# Nanobody replacements against pyridoxamine 5'-phosphate oxidase

The target was pyridoxamine 5'-phosphate oxidase from *Novispirillum itersonii*.

Target sequence: MSDLPAIRPPILPLSDAVLSFIASCGSIRLASRTAAFRPIAARGLSVVVADRSSGLLRVCVSTPGCRPLLEAVQDSGTLAVALSQPLTHRSLQIKGRDAVLTGIQPEDRDQIDRLRRIMALDLRELGYDTSLTDSFWKAAEDPLTGITFTAAALFDQTPGPAAGSAIDGRTGPSLP

Starting nanobody, numbered sequentially along the chain: EVQLVESGGGLVQAGGSLRLSCVASGITLSKKSIAWYRQPPGNERDWVATIFRSKTFYADSVKGRFTVSRDNAKNTLYLQMNSLEPEDTATYYCWDFSKKIWGQGTLVTVSS

Here is the predicted structure of the unmutated complex.
């Protein structure tokens, strides 16, 4: 057990299927902690691939709306990202490491627009008024910050017998 | 009092190089995620590069041409800009994400 070679933190390879699932999730919840281990949570606006070969992802958040989270990330470099599709309940948790505050790029704004459209379609299919999330999406008009991080582990969070199980990055989370 | 002071801007021909400096006081740059942003004339500020500890990150538009670095002894951030294009014309700023503090800016003009 203690005889393993010095282990570099792994880069978790993410398949096209997993990346496509991530890109389709309109529900993005973020968590980090301060240096004093106090948890901080916030809502994200988008997740994109920042550099596939390095295993880097980027979440985009409202700067004024997420200041405590941004400070916690700068303190600890930690980030967890919970993603779900409201229509199917398929859900995934990404444990990130080496999280760093960056800016955003046009791709981040394009993805926000895409997710707003996906969420509207999902709400309509579920019988809800599609305007229910309008106040949330107005956060995209704020100054925005990126959090760039390495995806270190994936966990299936779809309700069911596999919930909480680690995923190897080749297949997406379970179907409900 | 926290201050960020940019310098090194000027007029340069396309294809040329320029090095910008940002001297900080009131904060320790080695302990912060610090970035370069730029504001082209008549446009919003755009992110250029970030450095934190030994890690660097670049906007796609500058990757391979610009290098961000830091001298901890001088508490100074640098931006080395090579292969400059007219689209790089902007006022360049230092930025501390956690303190929301901008520097005064330094103007870079790239002539075609």
């Amino acid at each position: 057990m203690s005889d393993l070679p010095a282990i570099r933190p792994p880069i978790l390879p993410l398949s096209d299927a997993v990346l496509s699932f991530i890109a389709s999730c309109g529900s993005i919840r973020l968590a980090s902690r301060t240096a004093a281990f106090r948890p901080i949570a916030a809502r994200g606006l988008s997740v994109v691939v920042a550099d596939r070969s390095s295993g880097l992802l980027r979440v985009c958040v409202s700067t004024p709306g997420c200041r405590p989270l941004l400070e916690a990330v700068q303190d600890s470099g930690t980030l967890a990202v919970a993603l779900s599709q409201p229509l199917t309940h398929r859900s995934l948790q990404i444990k990130g490491r080496d999280a760093v505050l960056t800016g955003i790029q046009p791709e981040d704004r394009d993805q926000i627009d895409r997710l707003r459209r996906i969420m509207a379609l999902d709400l309509r299919e579920l019988g809800y008024d599609t305007s229910l999330t309008d106040s949330f999406w107005k956060a995209a008009e704020d100054p925005l910050t990126g959090i760039t991080f390495t995806a270190a582990a994936l966990f299936d969070q779809t309700p069911g017998p596999a919930a909480g199980s680690a995923i190897d990055g080749r297949t997406g989370p379970s179907l409900p | 009092e926290v201050q960020l002071v940019e310098s090194g801007g000027g007029l340069v021909q396309a294809g040329g190089s320029l090095r910008l400096s940002c001297v900080a006081s009131g904060i320790t740059l080695s302990k912060k995620s610090i970035a370069w942003y730029r504001q082209p004339p008549g446009n919003e500020r755009d992110w250029v590069a970030t450095i934190f500890r030994s890690k660097t990150f670049y906007a796609d538009s500058v990757k391979g041409r610009f290098t961000v670095s830091r001298d901890n002894a001088k508490n100074t951030l640098y931006l080395q800009m090579n292969s400059l294009e007219p689209e790089d014309t902007a006022t360049y700023y230092c930025w501390d994400f956690s303190k929301k503090i901008w520097g005064q800016g330094t103007l870079v003009t790239v002539s075609s």

Every structure and every verdict on binding here was a computed prediction, not a measurement.

## F to V at position 52

In the binder's CDR2, F52 rested against target V100 and was replaced with V. The variant ranked worse than the starting design, which remained the current lead. V52 still reached V100, but binder T50 lost target T102 and binder K55 lost target D98. The larger ring may have helped seat its neighbours.

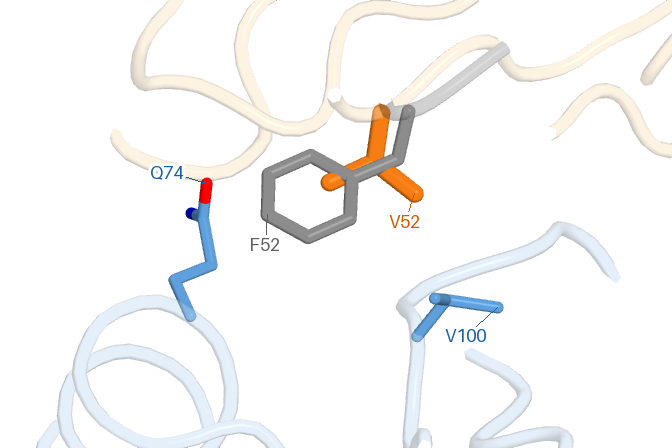
F to V at position 52 near target Q74 and V100, with the old side chain gray, the new one orange and target residues blue. In every panel, a dashed line is a polar contact in that particular model; the discussion ignores those that don't recur across predictions.

## K to T at position 32

K32 in CDR1, which only grazed target Q74, became T. The modelled interaction got stronger, making this the current lead. T32 touched Q74 just as lightly, so the contacts did not explain the gain.

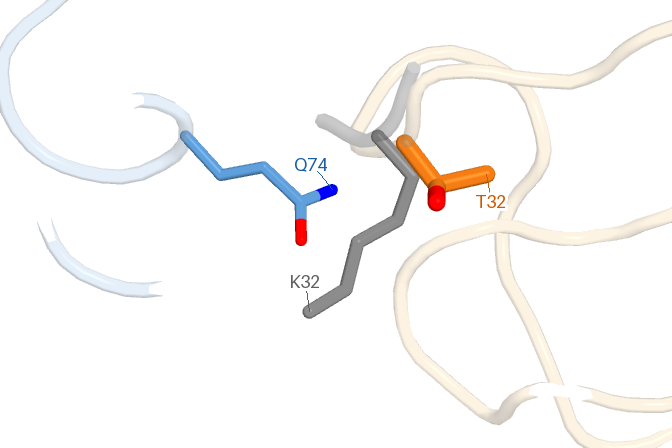
K to T at position 32, beside target Q74.

## K to R at position 100

R replaced K100, a CDR3 residue lying against target R67 despite their shared positive charge. The modelled interface improved, and R100 joined T32 in the current lead. The like-charge contact persisted, while binder A59 gained a contact with target Q105. Arginines spread their charge and can stack, which perhaps made this pairing easier to accommodate.

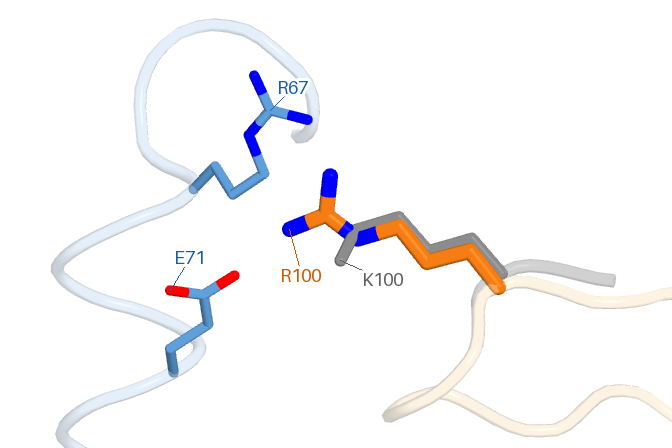
K to R at position 100, with target R67 and E71.

## A to G at position 59, F to L at 97, S to K at 98

This variant put G in place of CDR2's A59, which touched target Q105. In CDR3, L replaced F97, which lay on target L101, T102 and T145, and K replaced S98, which brushed target Q74. It ranked far worse than the current lead. The binder could not be placed reliably, and this variant alone could not show which replacement was responsible.

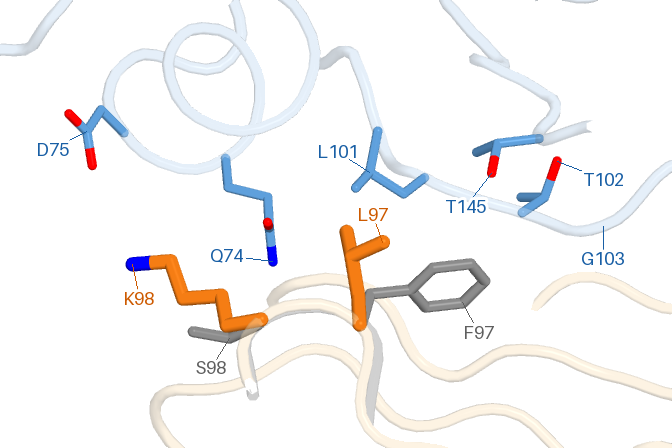
F to L at position 97 and S to K at 98, laid onto the earlier pose near target Q74, L101, T102 and T145.

## S to A at position 33, F to W at 97, R to G at 100

S33 in CDR1, hydrogen-bonded to the backbone of target L101, became A. Alongside it, F97 became W over target L101, T102 and T145, and R100 became G beside target R67. The modelled interaction got much weaker.

W97 kept those contacts and hydrogen-bonded to T145, while binder T32 and the A33 backbone bonded to target Q74. However, the bond to L101 disappeared, as did the contacts with target R67 and between binder A59 and target Q105. The new bonds apparently did not compensate, though no single replacement could be blamed.

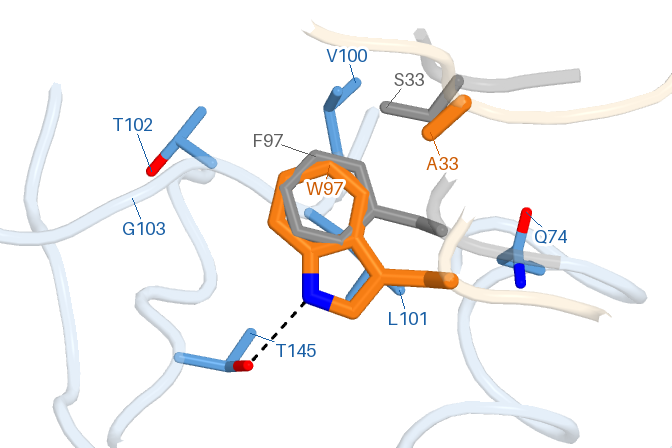
F to W at position 97 and S to A at 33, with target Q74, L101, T102 and T145.

## K to I at position 55

K55 in CDR2, which lay against target D98 and formed a salt bridge with it, was changed to I. The modelled interface deteriorated. I55 touched target D98 and V100, and binder S98 gained a hydrogen bond to target Q74. In this setting, the extra nonpolar contact was probably worth less than the lost charge pair.

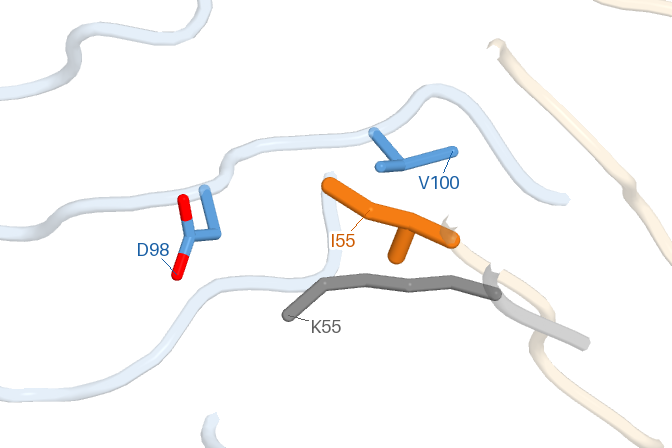
K to I at position 55, beside target D98 and V100.

## T to I at position 50, F to Y at 52 and 97

I replaced CDR2's T50, which contacted target T102. Y replaced both F52, on target V100, and F97, on target L101, T102 and T145. The ranking fell far below that of the current lead, and no dependable binding geometry emerged. Burying new hydroxyls or removing the threonine's could have been costly, but these effects were not separated.

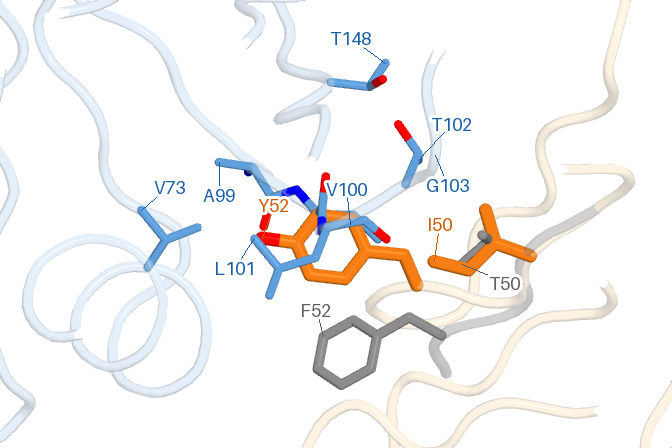
F to Y at position 52 and T to I at 50, overlaid on the earlier pose near target V100, L101 and T102.

## S to K at position 98

Here the only replacement was K for binder S98, at the edge of target Q74. The variant ranked far worse, with no trustworthy placement on the target. So slight an original contact did not explain so large a loss, but this replacement alone was enough to unsettle the current lead as it then stood.

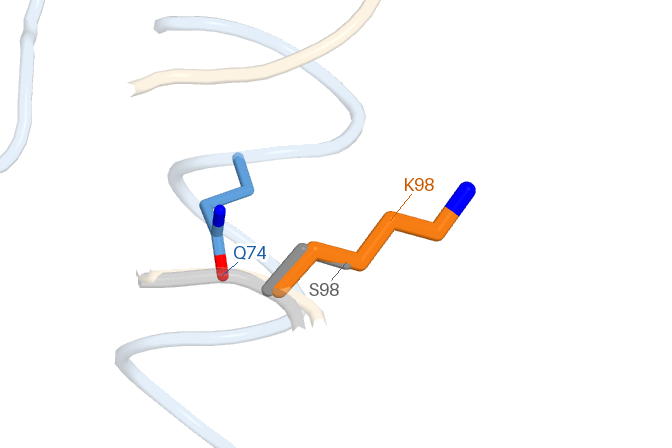
S to K at position 98, laid onto the earlier pose beside target Q74.

## F to Y at position 52, F to R at 97, S to R at 98

Binder F52, on target V100, became Y. R replaced both F97, over target L101, T102 and T145, and S98, near target Q74. The modelled interface deteriorated sharply, leaving the binder's position uncertain. A charge at the largely nonpolar site of F97 was a plausible cause, although either other replacement could have contributed.

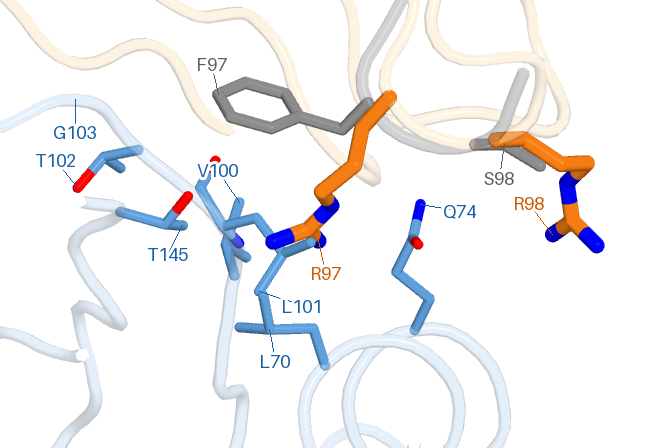
F to R at position 97 and S to R at 98, superimposed on the earlier pose with target Q74, L101, T102 and T145.

## F to T at position 57

F57 in CDR2 spanned target V100, T102 and T148 and was replaced with T. A much weaker modelled interaction resulted. T57 reached only V100. Binder T50 moved from T102 to V100 and bonded to the target L101 backbone, while binder S33 lost its bond there and binder A59 left target Q105. The short side chain probably covered too little of the strand surface to hold the arrangement.

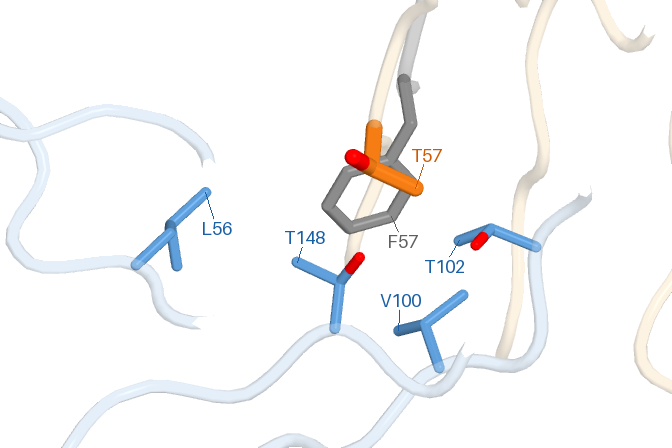
F to T at position 57, with target L56, V100, T102 and T148.

## T to H at position 32, F to R at 57, R to G at 100

H replaced binder T32, which skimmed target Q74; R replaced F57, on target V100, T102 and T148; and G replaced R100, against target R67. This combination ranked worse.

Neither H32 nor G100 held a lasting contact. R57 kept V100 and T102 but traded T148 for target L56. Binder T50 again shifted to V100 and took over the L101 bond from S33, and binder F52 left V100 for Q74. The cost may have been spread across these changes.

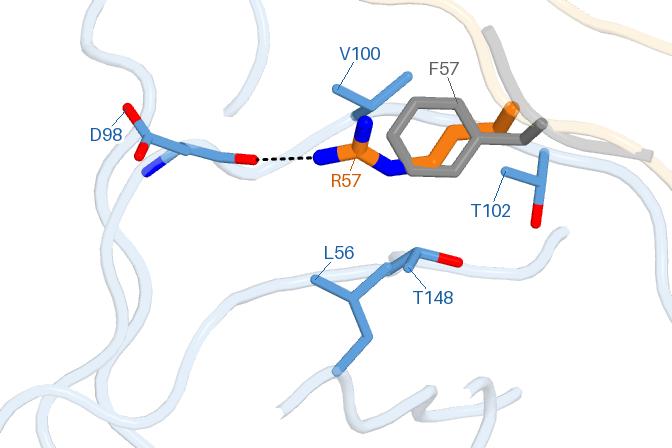
F to R at position 57, among target L56, V100, T102 and T148.

## F to H at position 57

Binder F57, over target V100, T102 and T148, was next exchanged for H. The ranking was essentially unchanged, and the current lead kept F. H57 retained all those partners and added target L56; binder T50 gained a bond to the target L101 backbone, and binder A59 lost target Q105. A flat ring, even a polar one, seemed to suit this mixed surface of valine and threonines.

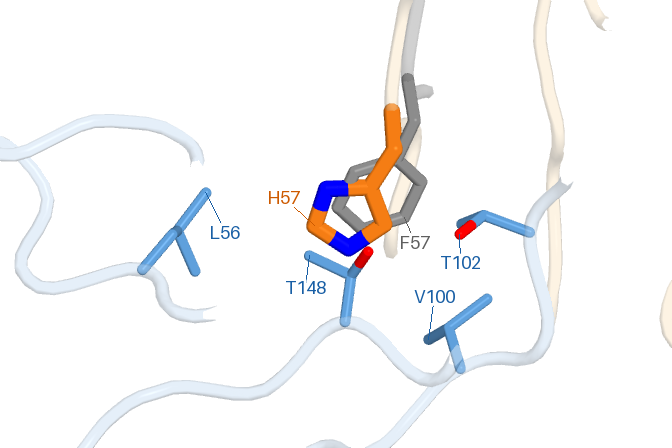
F to H at position 57, with target L56, V100, T102 and T148.

## F to L at position 97

On its own, L replaced binder F97, the ring against target L101, T102 and T145. The variant ranked far worse and yielded no reliable complex. Hydrophobicity alone was apparently insufficient, perhaps because branched leucine could not reproduce the ring's broad face.

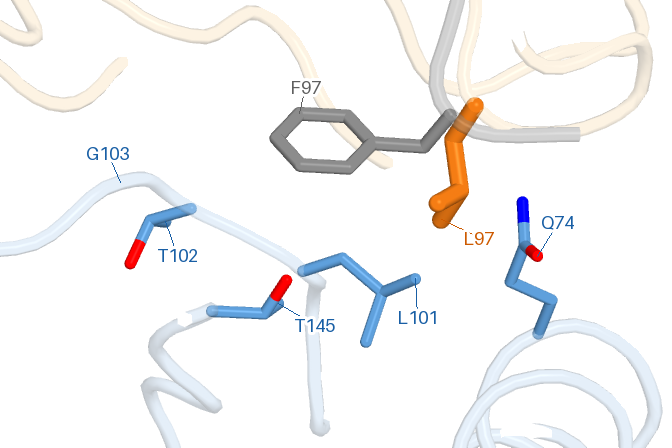
F to L at position 97, laid onto the earlier pose near target L101, T102 and T145.

## S to G at position 33

Binder S33, with its hydrogen bond to the target L101 backbone, became G. The modelled interaction weakened greatly, and the binder's orientation could not be assigned with confidence. Glycine removes the hydroxyl and loosens the backbone, and either effect might have mattered.

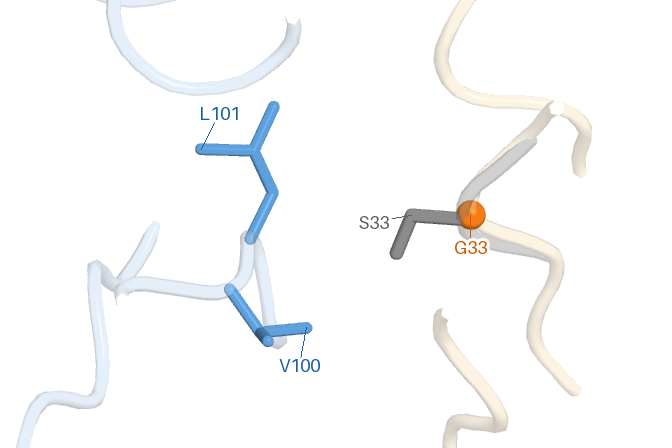
S to G at position 33, overlaid on the earlier pose beside target V100 and L101.

## K to I at position 55, T to K at 56, F to H at 57

Along CDR2, I replaced K55, the salt-bridge partner of target D98; K replaced T56, which had no regular partner; and H replaced F57, on target V100, T102 and T148. The modelled interface improved, and all three entered the current lead.

I55 touched target D98 and V100, H57 added target L56 to the old ring's contacts, and binder K56 made no persistent contact. Binder T50 exchanged target T102 for a bond to the L101 backbone, while binder A59 and D60 stopped packing against target Q105. Since I55 alone had hurt and H57 alone had been neutral, the gain presumably came from K56 or from the combination. The contacts did not settle which.

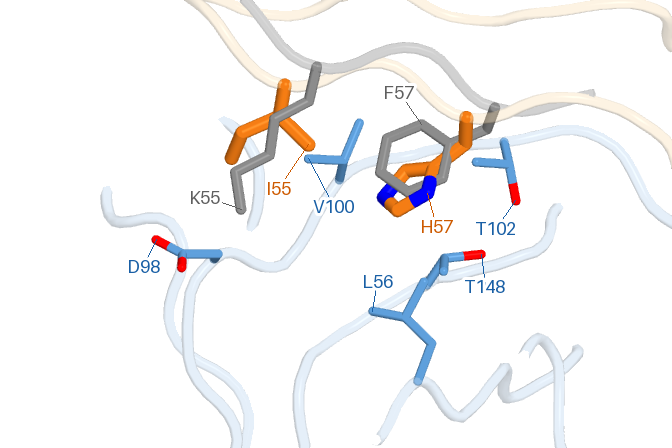
F to H at position 57 and K to I at 55, with target L56, D98, V100, T102 and T148.

## S to T at position 54

S54 in CDR2 had no stable contact with the target and was changed to T. The variant ranked about level with the current lead and was not kept. T54 found no partner either, so its added methyl probably lay outside the interface.

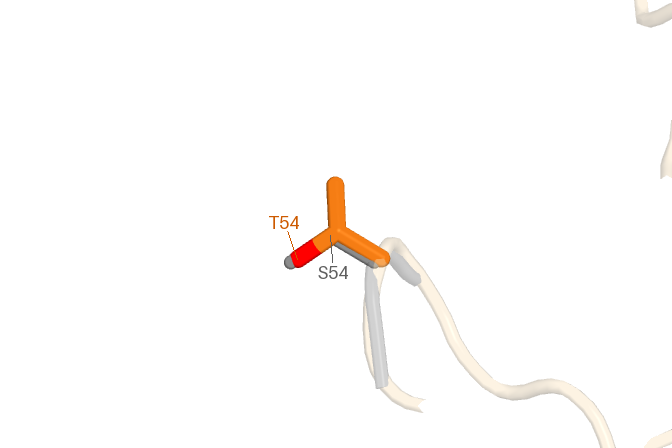
S to T at position 54, with no target residue near enough to draw.

## S to E at position 30, T to H at 32, S to K at 98

E replaced CDR1's S30, which lacked a consistent contact, while H replaced T32 and K replaced S98, both just touching target Q74. The modelled interaction stayed about the same, and the current lead stood. E30 and H32 did not engage the target steadily. K98 bonded to Q74 through its backbone, which suggested little direct role for the new side chains.

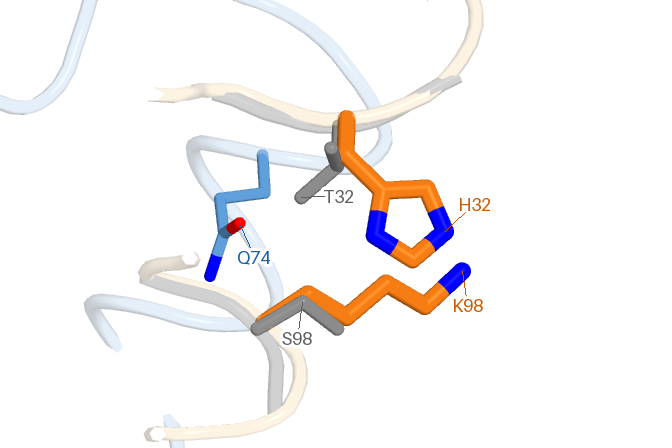
S to K at position 98 and T to H at 32, near target Q74.

## S to K at position 98, with I55, K56 and H57 present

Binder S98, still grazing target Q74, was again replaced with K alone. The modelled interface held steady, and the replacement was not adopted. K98 likewise only brushed Q74. The same replacement had been very damaging before positions 55 to 57 changed, so the revised CDR2 may have made the predicted binding mode more tolerant.

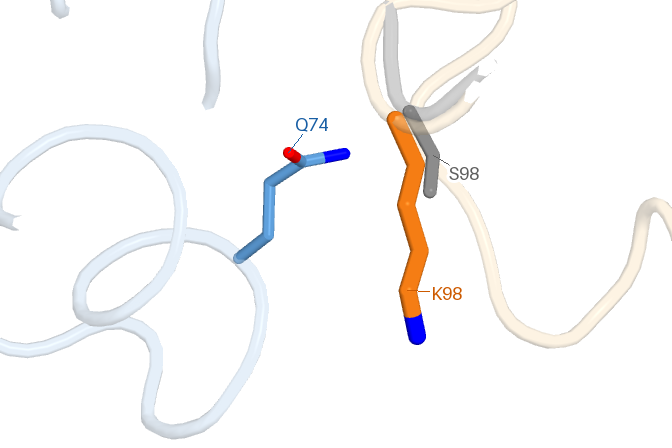
S to K at position 98, beside target Q74.

## The final design and what the predictions favored

The best design carried K to T at position 32, K to I at 55, T to K at 56, F to H at 57 and K to R at 100. It ranked far better than the start, and its interface was predicted with confidence.

Final sequence: EVQLVESGGGLVQAGGSLRLSCVASGITLSKTSIAWYRQPPGNERDWVATIFRSIKHYADSVKGRFTVSRDNAKNTLYLQMNSLEPEDTATYYCWDFSKRIWGQGTLVTVSS

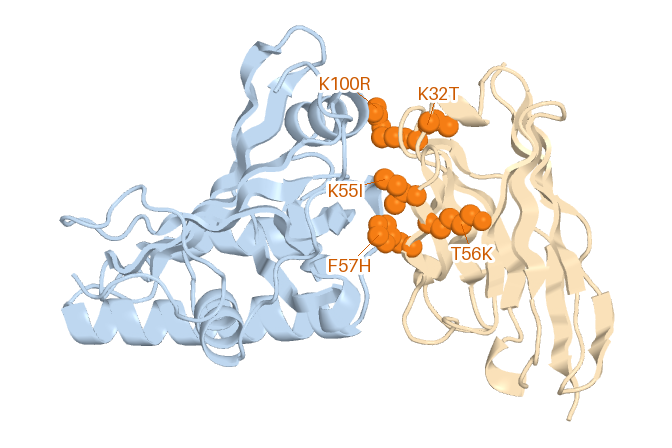
The whole final complex, with the target pale blue, the binder pale orange and side chains that differ from the start as orange spheres.

The predictions favored a binder that covered the target strand from V100 to T102 with rings and hydrogen-bonded to its backbone. Binder F52 lay on target V100, F97 on L101 and T102, and either F or H at position 57 spanned V100, T102 and T148. The binder's small hydroxyl residues, S33 and T50, bonded to the L101 backbone.

Around that core, binder framework W47 covered target T102, G103 and Q105, and binder D60 made a backbone hydrogen bond with Q105 while sitting near the like charge of target E107; neither was varied. The predictions preferred T to K at binder position 32 and R to K at 100, and favored I55 only together with K56 and H57.

They argued against smaller, nonaromatic side chains at binder positions 52, 57 and 97, and against glycine at 33. Lysine at 98 was at best neutral, and its cost depended on the rest of the binder.